The target is a low-complexity protein from Prochlorothrix hollandica: MKLSLSLAFALIPWIWATPALGDPSPALLHQYQAIQQLQDTGACAACDLSGTDLQGFHLIGSDLRYANLQGTNLADANLEGADLTGANLTGAILDRATLSNALLNEAILDSASLVEVQMYHAEVKNTSFQDVNLQQAQVYGTEIFVGGD

The starting binder is an antibody Fv: VH: EVQLQESGPSLVKPSQTLSLTCSVTGDSVTSDYWSWIRKFPGNKLEYMGYITDEGQPYYHPSLKSRISITRDTSKNQYYLQLNSVTTEDTATYYCASFHGDVWGAGTTVTVSS VL: DIVLTQSPATLSVTPGDSVSLSCRASQSVGRALHWYQQKSHESPRLLIKYASNLASGIPSRFSGSGSGTDFTLSINSVETEDFGMYFCQQAKNNHFTFGGGTKLEIK

Computed backbone of the complex, before any changes:
């Protein structure tokens, strides 16, 4: 019988209740603290958010300059007007996210998934788009050169 | 064209609950996000909160303990409730689309004994 | 709260002048900064969204610029219908706030 030990993992605040019953690794703790900071203040510049699950997050106008967002799940996230200058989004999942009016200057989106993204009027100076998936992306007013430029 | 119209009492006594209705025509209340904003005497504006196309409300932290934003999809309306009002809640209340493209005409609510 | 400081508080001009209105945020809001006009006895009217995007139906004499903490609304050749209050509003996360406004009045 599987006891829905959902109370035990969650993952987010209850990693401590998972099988180890010990403290989480320092890296996991820092990422949970980064997510909490981002939710509380809207600012996590230079934070390590790599591999985290931010699906559906409300991040309008957030300060994410130079953040490590490698492999982060940002599907359905609202990043309207966010500052992603210099952020590393390599391999991030941004499917159905909104990046309209975002600052993506110097950001790296190599290998990112941008399926059905809405990205109107984003700034993309010196932004890398190598091997991105832009299927059905809406990019009105954003100067993206498919195929790496 | 999308139109928004506020309705509700113009006078509310202190400690009571202020309840306002926004009627949406020309669009579905489920097709956009919808906001409540108020303007105090002295031309100060306060963004009170909004409700998403899926019905999830978001509130300004200063009002979080007293505010409720809800909707009724069958009536194509969304609502503001503000509990425990004081004279400091006297204002003109507006409903508006989330991006501010469309506004109601506003309704002035006075909180007075 | 993110405090938006608008300056000047009042700006007296003659029709035909070009003006700039300032909005400063206490912390970065990226480009999530909007500008509204409100004339006496009217509802607010969206002018600019996301720092620089002109709203539908707004004359091209209005423009916006800035990002992060410093934002400007410019009106090139003010017309008589432009007099009134101007507000900036930030939309970072769900903690939206308005500036205190700038009154544009006839000299």
């Amino acid at each position: 019988m599987k006891l829905s030990l959902s109370l035990a993992f969650a993952l987010i605040p209850w990693i401590w209740a998972t099988p180890a019953l010990g403290d989480p690794s320092p890296a996991l703790l820092h990422q949970y603290q980064a997510i909490q900071q981002l939710q509380d203040t809207g600012a996590c510049a230079a934070c390590d958010l790599s591999g985290t699950d931010l699906q559906g997050f409300h991040l309008i106008g957030s300060d994410l300059r130079y953040a490590n967002l490698q492999g982060t799940n940002l599907a359905d996230a609202n990043l309207e007007g966010a500052d992603l200058t210099g952020a590393n989004l390599t391999g991030a999942i941004l499917d159905r996210a909104t990046l309209s009016n975002a600052l993506l200057n110097e950001a790296i989106l190599d290998s990112a998934s941008l399926v059905e993204v809405q990205m109107y009027h984003a700034e993309v100076k010196n932004t890398s788009f190598q091997d991105v998936n832009l299927q059905q992306a809406q990019v009105y007013g954003t100067e993206i050169f498919v195929g790496g430029d | 064209e999308v139109q928004l119209q506020e309705s509700g009492p113009s006078l509310v006594k202190p400690s009571q609950t202020l309840s306002l209705t926004c009627s949406v025509t020309g669009d579905s209340v489920t097709s956009d996000y919808w906001s409540w904003i108020r303007k105090f005497p002295g031309n100060k504006l306060e963004y009170m909160g909004y409700i998403t196309d899926e019905g999830q409300p978001y509130y300004h932290p200063s009002l979080k303990s007293r505010i409720s934003i809800t909707r009724d999809t069958s009536k194509n309306q969304y609502y503001l409730q503000l509990n425990s009002v004081t004279t400091e809640d006297t204002a003109t209340y507006y409903c508006a689309s989330f991006h501010g493209d469309v506004w109601g005409a506003g309704t002035t609510v006075t909180v007075s004994s | 709260d993110i405090v938006l400081t608008q300056s000047p508080a009042t700006l007296s001009v003659t029709p035909g002048d070009s003006v700039s209105l300032s909005c400063r945020a206490s912390q970065s809001v990226g480009r999530a900064l909007h500008w509204y006009q409100q004339k006496s006895h009217e509802s607010p009217r969206l002018l600019i969204k996301y720092a620089s995007n002109l709203a539908s139906g707004i004359p091209s004499r209005f423009s916006g610029s800035g990002s992060g903490t410093d934002f400007t609304l410019s009106i090139n050749s003010v017309e008589t219908e432009d007099f009134g209050m101007y507000f900036c509003q930030q939309a970072k996360n769900n903690h939206f706030t308005f500036g205190g406004g700038t009154k544009l009045e006839i000299k």

The site combines a short helical stretch of the target with neighbouring loops, which present glycines, His58, the hydrophobic Ile60 and Leu103, and several acidic side chains. Residues are numbered sequentially along each chain, rather than by an antibody scheme. All structures and binding effects here are computed, and none is measured. Each mutant is made from, and compared with, the best design so far, called the parent.

## Light-chain A32L

Problem: Does light-chain A32L make this binder stickier to the target?

Solution: No, it is predicted to be less sticky. Ala32, in CDR-L1, grazes target Ile60, Gly61 and Gly81. The mutant cannot be placed reliably on the target, so its contacts are unknown, but leucine may be too large to sit against these loops. Alanine stays.

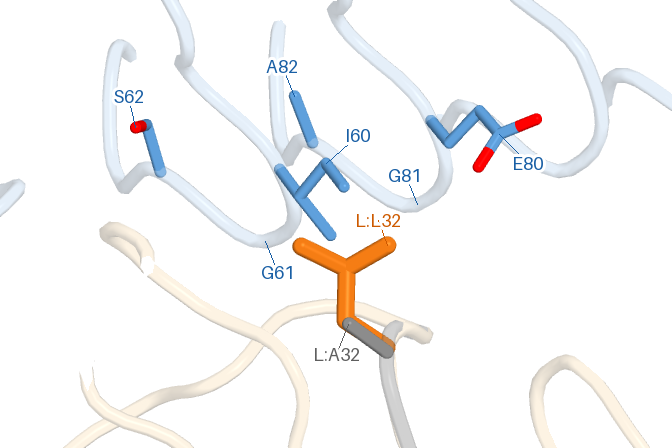
Light-chain A32L beside target Ile60, Gly61 and Gly81, with the old side chain gray, the new one orange and target residues blue. The close-ups each come from a single predicted structure, whose polar contacts are dashed; the description keeps to bonds found in a majority of the models.

## Light-chain N93K

Problem: With light-chain N93K, is binding tightened or loosened?

Solution: Loosened, going by the prediction. Asn93, in CDR-L3, rests against target Gly42 and shares a backbone-to-backbone hydrogen bond with target Ile60. No dependable arrangement emerges with lysine, whose long, charged side chain may disturb this close approach. The parent is kept.

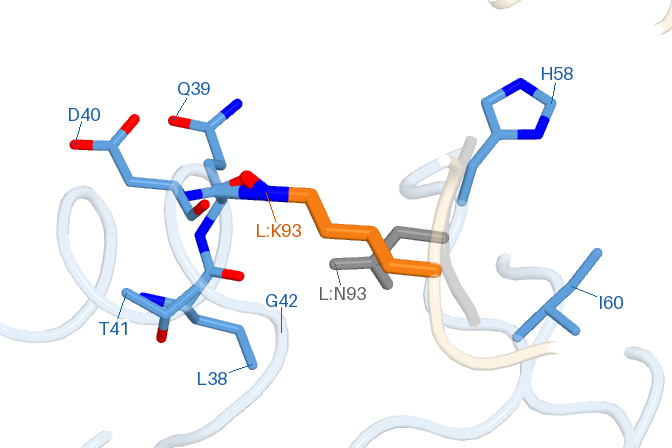
Light-chain N93K with target Gly42, His58 and Ile60.

## Heavy-chain Y50N

Problem: How does heavy-chain Y50N affect the thermodynamic favourability of binding?

Solution: It is computed to go down. Heavy-chain Tyr50, in CDR-H2, only brushes target His58, and the mutant's placement is uncertain. So light a contact does not explain the loss. Tyrosine remains.

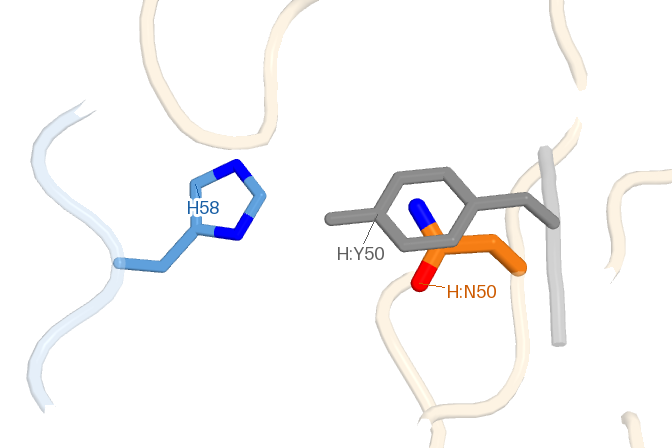
Heavy-chain Y50N near target His58.

## Light-chain Y50G

Problem: Put plainly, does light-chain Y50G help or harm binding?

Solution: It harms predicted binding. This CDR-L2 tyrosine hydrogen-bonds to target Glu80 and lies against Glu80, Gly81 and Asn101. The mutant has no trustworthy bound structure, probably because glycine supplies neither the ring nor the hydroxyl. The mutation is dropped.

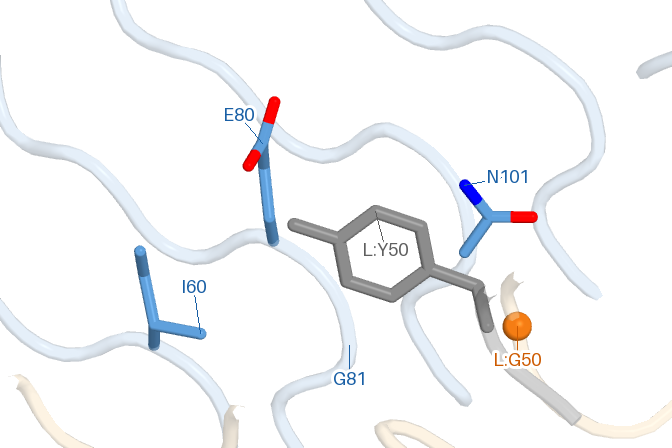
Light-chain Y50G with target Glu80, Gly81 and Asn101.

## Light-chain K92R

Problem: How should the light-chain K92R mutant rank against the parent?

Solution: Far above it in predicted binding. Lys92, in CDR-L3, sits against target Gly42 and Gly61. Arginine instead forms salt bridges with target Asp63 and Asp83, despite the like charge of target Arg65 nearby. Its broad guanidinium group plausibly suits two carboxylates at once.

Changes elsewhere may contribute. Heavy-chain Tyr33 and Thr52 now meet target His58, and heavy-chain His99 meets target Glu80, while light-chain Arg31 loses its backbone hydrogen bond with target Gly81. This mutant becomes the parent.

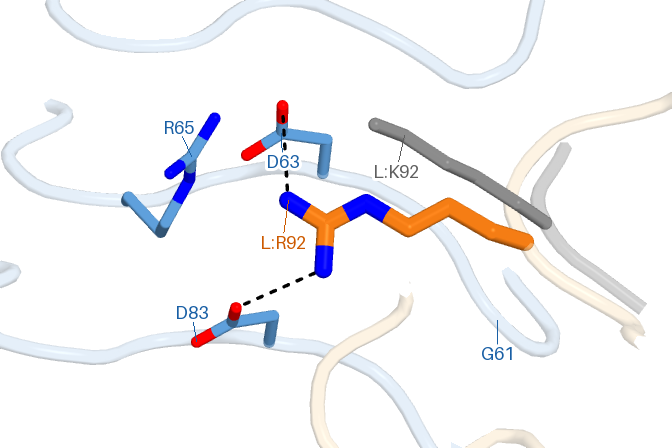
Light-chain K92R with target Gly61, Asp63, Arg65 and Asp83.

## Light-chain N93F

Problem: What does light-chain N93F do to affinity for the target?

Solution: Predicted affinity decreases sharply. In the current parent, Asn93 touches target Gly42 and hydrogen-bonds to the backbone of target Gly61 and Asp63. The mutant's contacts cannot be assigned. With both lysine and phenylalanine faring worse, this spot seems to need a compact polar residue. Asparagine stays.

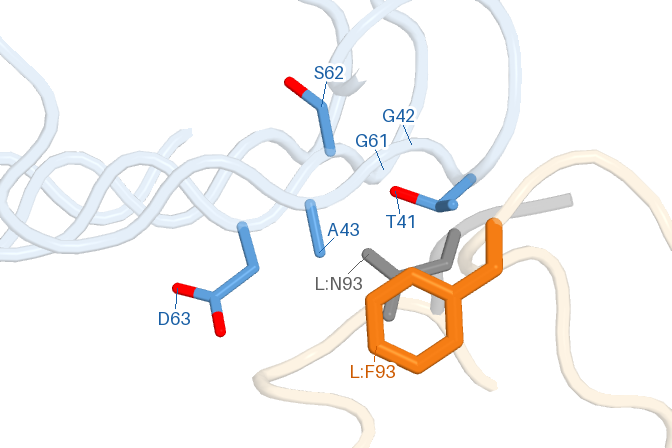
Light-chain N93F beside target Gly42, Gly61 and Asp63.

## Light-chain R92N

Problem: Does light-chain R92N make the binder stickier?

Solution: No, it is modelled as about equally sticky. The salt bridges to target Asp63 and Asp83 give way to hydrogen bonds from asparagine to the backbone of target Gly42 and Gly61. Light-chain Gln27 gains a hydrogen bond to the backbone of target Thr41, and light-chain Ser28 takes up contact with both aspartates.

Meanwhile, heavy-chain Tyr33 and His99 lose hydrogen bonds to target His58 and Glu80 respectively, and heavy-chain Thr52 loses its contact with His58. Gains and losses apparently cancel, suggesting that a charge here is not essential. The parent keeps arginine.

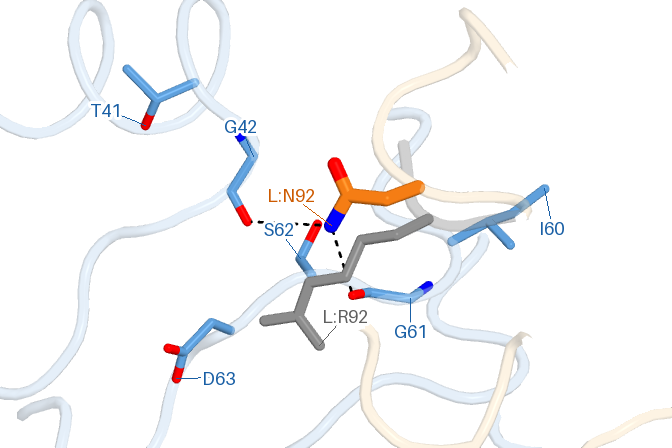
Light-chain R92N with target Gly42, Gly61 and Asp63.

## Heavy-chain E54W

Problem: Does heavy-chain E54W tighten or loosen binding?

Solution: It loosens it greatly, by the look of the model. Glu54, in CDR-H2, has only a glancing contact with target His58, and the mutant yields no reliable complex. The contacts leave this large drop unexplained, and glutamate is retained.

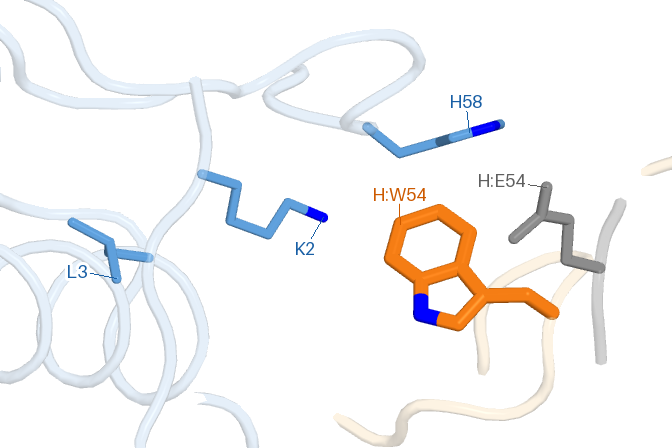
Heavy-chain E54W with target Lys2, Leu3 and His58.

## Heavy-chain F98W

Problem: How is the favourability of binding affected by heavy-chain F98W?

Solution: It goes down steeply in the prediction. Phe98, in CDR-H3, makes a hydrophobic contact with target Ile60. Where tryptophan would sit is unclear, but its larger ring system may not fit the same space. Phenylalanine stays.

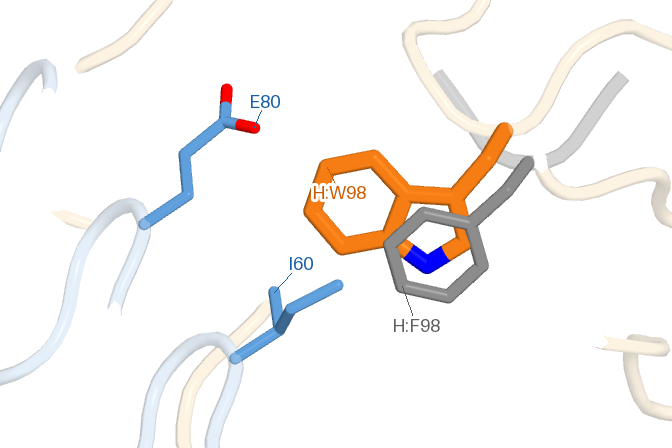
Heavy-chain F98W near target Ile60 and Glu80.

## Light-chain R92L

Problem: In plain terms, does light-chain R92L help or harm binding?

Solution: It is expected to harm it badly. Leucine cannot reproduce arginine's salt bridges to target Asp63 and Asp83, and no convincing bound arrangement appears. It also lacks asparagine's amide, so the position seems to reward side chains that make polar bonds to the target. The parent is unchanged.

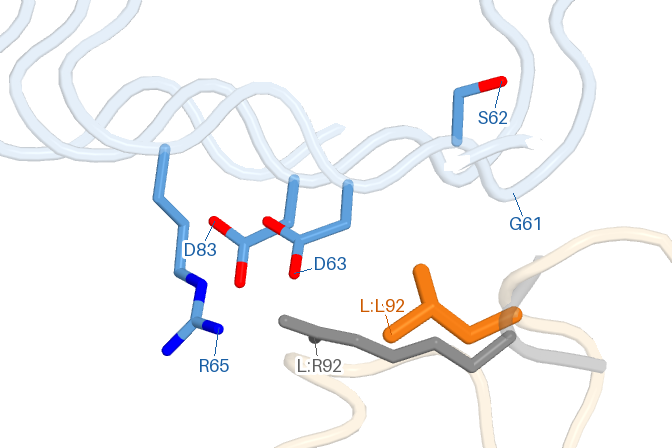
Light-chain R92L beside target Asp63, Arg65 and Asp83.

## Light-chain Y50T

Problem: Where does the light-chain Y50T mutant rank against the parent?

Solution: Far below it in computed binding. Tyrosine still covers target Glu80, Gly81 and Asn101 and hydrogen-bonds to Glu80, whereas threonine's contacts are undetermined. Threonine has a hydroxyl but probably lacks the reach. Together with the glycine result, this suggests that the ring matters. Tyrosine is kept.

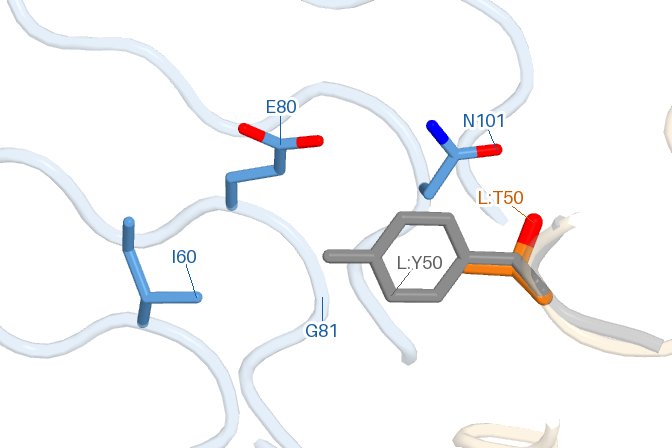
Light-chain Y50T with target Glu80, Gly81 and Asn101.

## Light-chain R31S

Problem: What effect does light-chain R31S have on affinity?

Solution: Modelled affinity decreases greatly. Arg31, in CDR-L1, lies along target Leu103, forms a salt bridge with target Glu123 and hydrogen-bonds to the backbone of target His121. The mutant cannot be positioned with confidence, and short, neutral serine is unlikely to replace these contacts. Arginine remains.

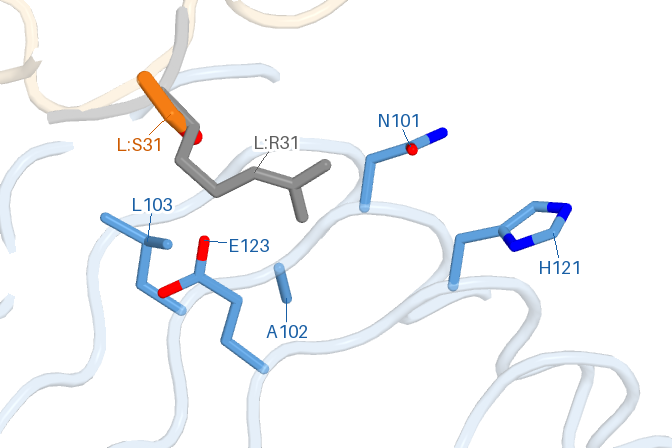
Light-chain R31S with target Leu103, His121 and Glu123.

## Light-chain N94R

Problem: Does light-chain N94R make the binder stickier to the target?

Solution: Yes, it is predicted to be stickier. Asn94, in CDR-L3, scarcely reaches target Gln39, while arginine hydrogen-bonds to the backbone of both Gln39 and His58 on the target. Its length and multiple donors probably account for the gain, even though heavy-chain Tyr33 no longer packs against His58. This mutant becomes the parent.

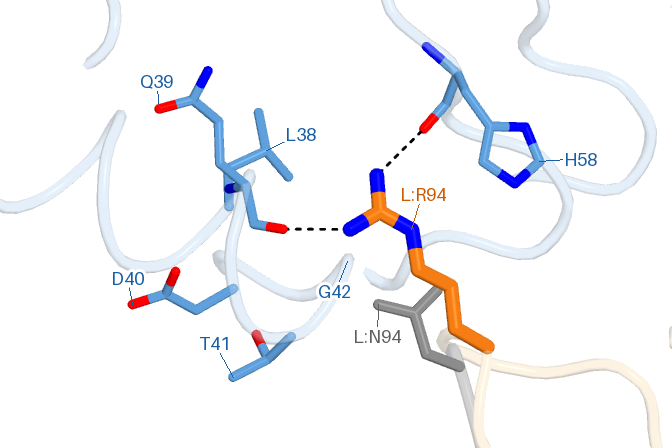
Light-chain N94R beside target Gln39, Thr41 and His58.

## Heavy-chain Y33F

Problem: With heavy-chain Y33F, is binding tightened or loosened?

Solution: Tightened, according to the prediction. Tyr33, in CDR-H1, leans on target Ile60, whereas phenylalanine contacts both Ile60 and His58. Light-chain Arg94 also gains a contact with target Thr41. Removing the hydroxyl may let the ring settle more closely against this patch. The mutation is carried forward.

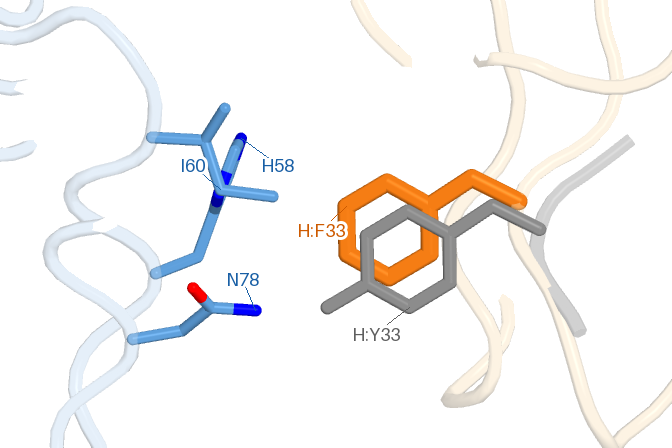
Heavy-chain Y33F with target His58, Ile60 and Asn78.

## What this target wants

The best design combines light-chain K92R and N94R with heavy-chain Y33F. Its predicted binding is far better than that of the starting binder, and its interface is modelled with confidence.

Its sequence is: VH: EVQLQESGPSLVKPSQTLSLTCSVTGDSVTSDFWSWIRKFPGNKLEYMGYITDEGQPYYHPSLKSRISITRDTSKNQYYLQLNSVTTEDTATYYCASFHGDVWGAGTTVTVSS VL: DIVLTQSPATLSVTPGDSVSLSCRASQSVGRALHWYQQKSHESPRLLIKYASNLASGIPSRFSGSGSGTDFTLSINSVETEDFGMYFCQQARNRHFTFGGGTKLEIK

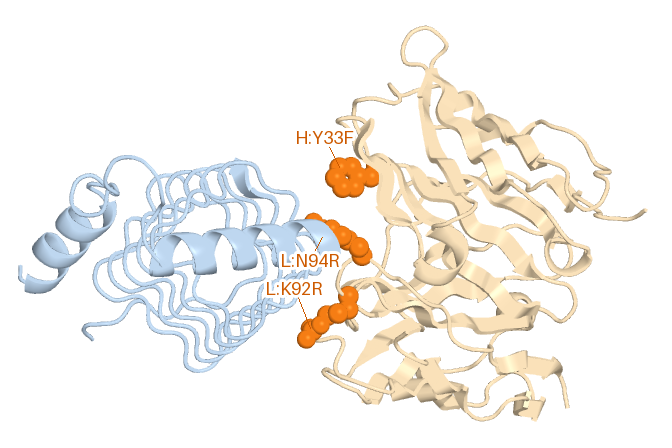
The whole final complex, with the target pale blue, the binder pale orange and the side chains that differ from the start as orange spheres.

The predictions favour a polar CDR-L3 that bonds to the target's backbone and aspartates. Light-chain position 92 does best with arginine or asparagine, 93 with compact asparagine, and 94 with long-reaching arginine. They also favour keeping light-chain Arg31 opposite target Glu123, light-chain Tyr50 against target Glu80, and a small alanine at light-chain 32.

Around target His58 and Ile60, the predictions favour aromatic rings, with phenylalanine at heavy-chain 33 and 98 and tyrosine at heavy-chain 50. They disfavour shortening light-chain Arg31 or either chain's Tyr50, adding bulk at light-chain 32 or 93, placing leucine at light-chain 92, and introducing tryptophan at heavy-chain 54 or 98.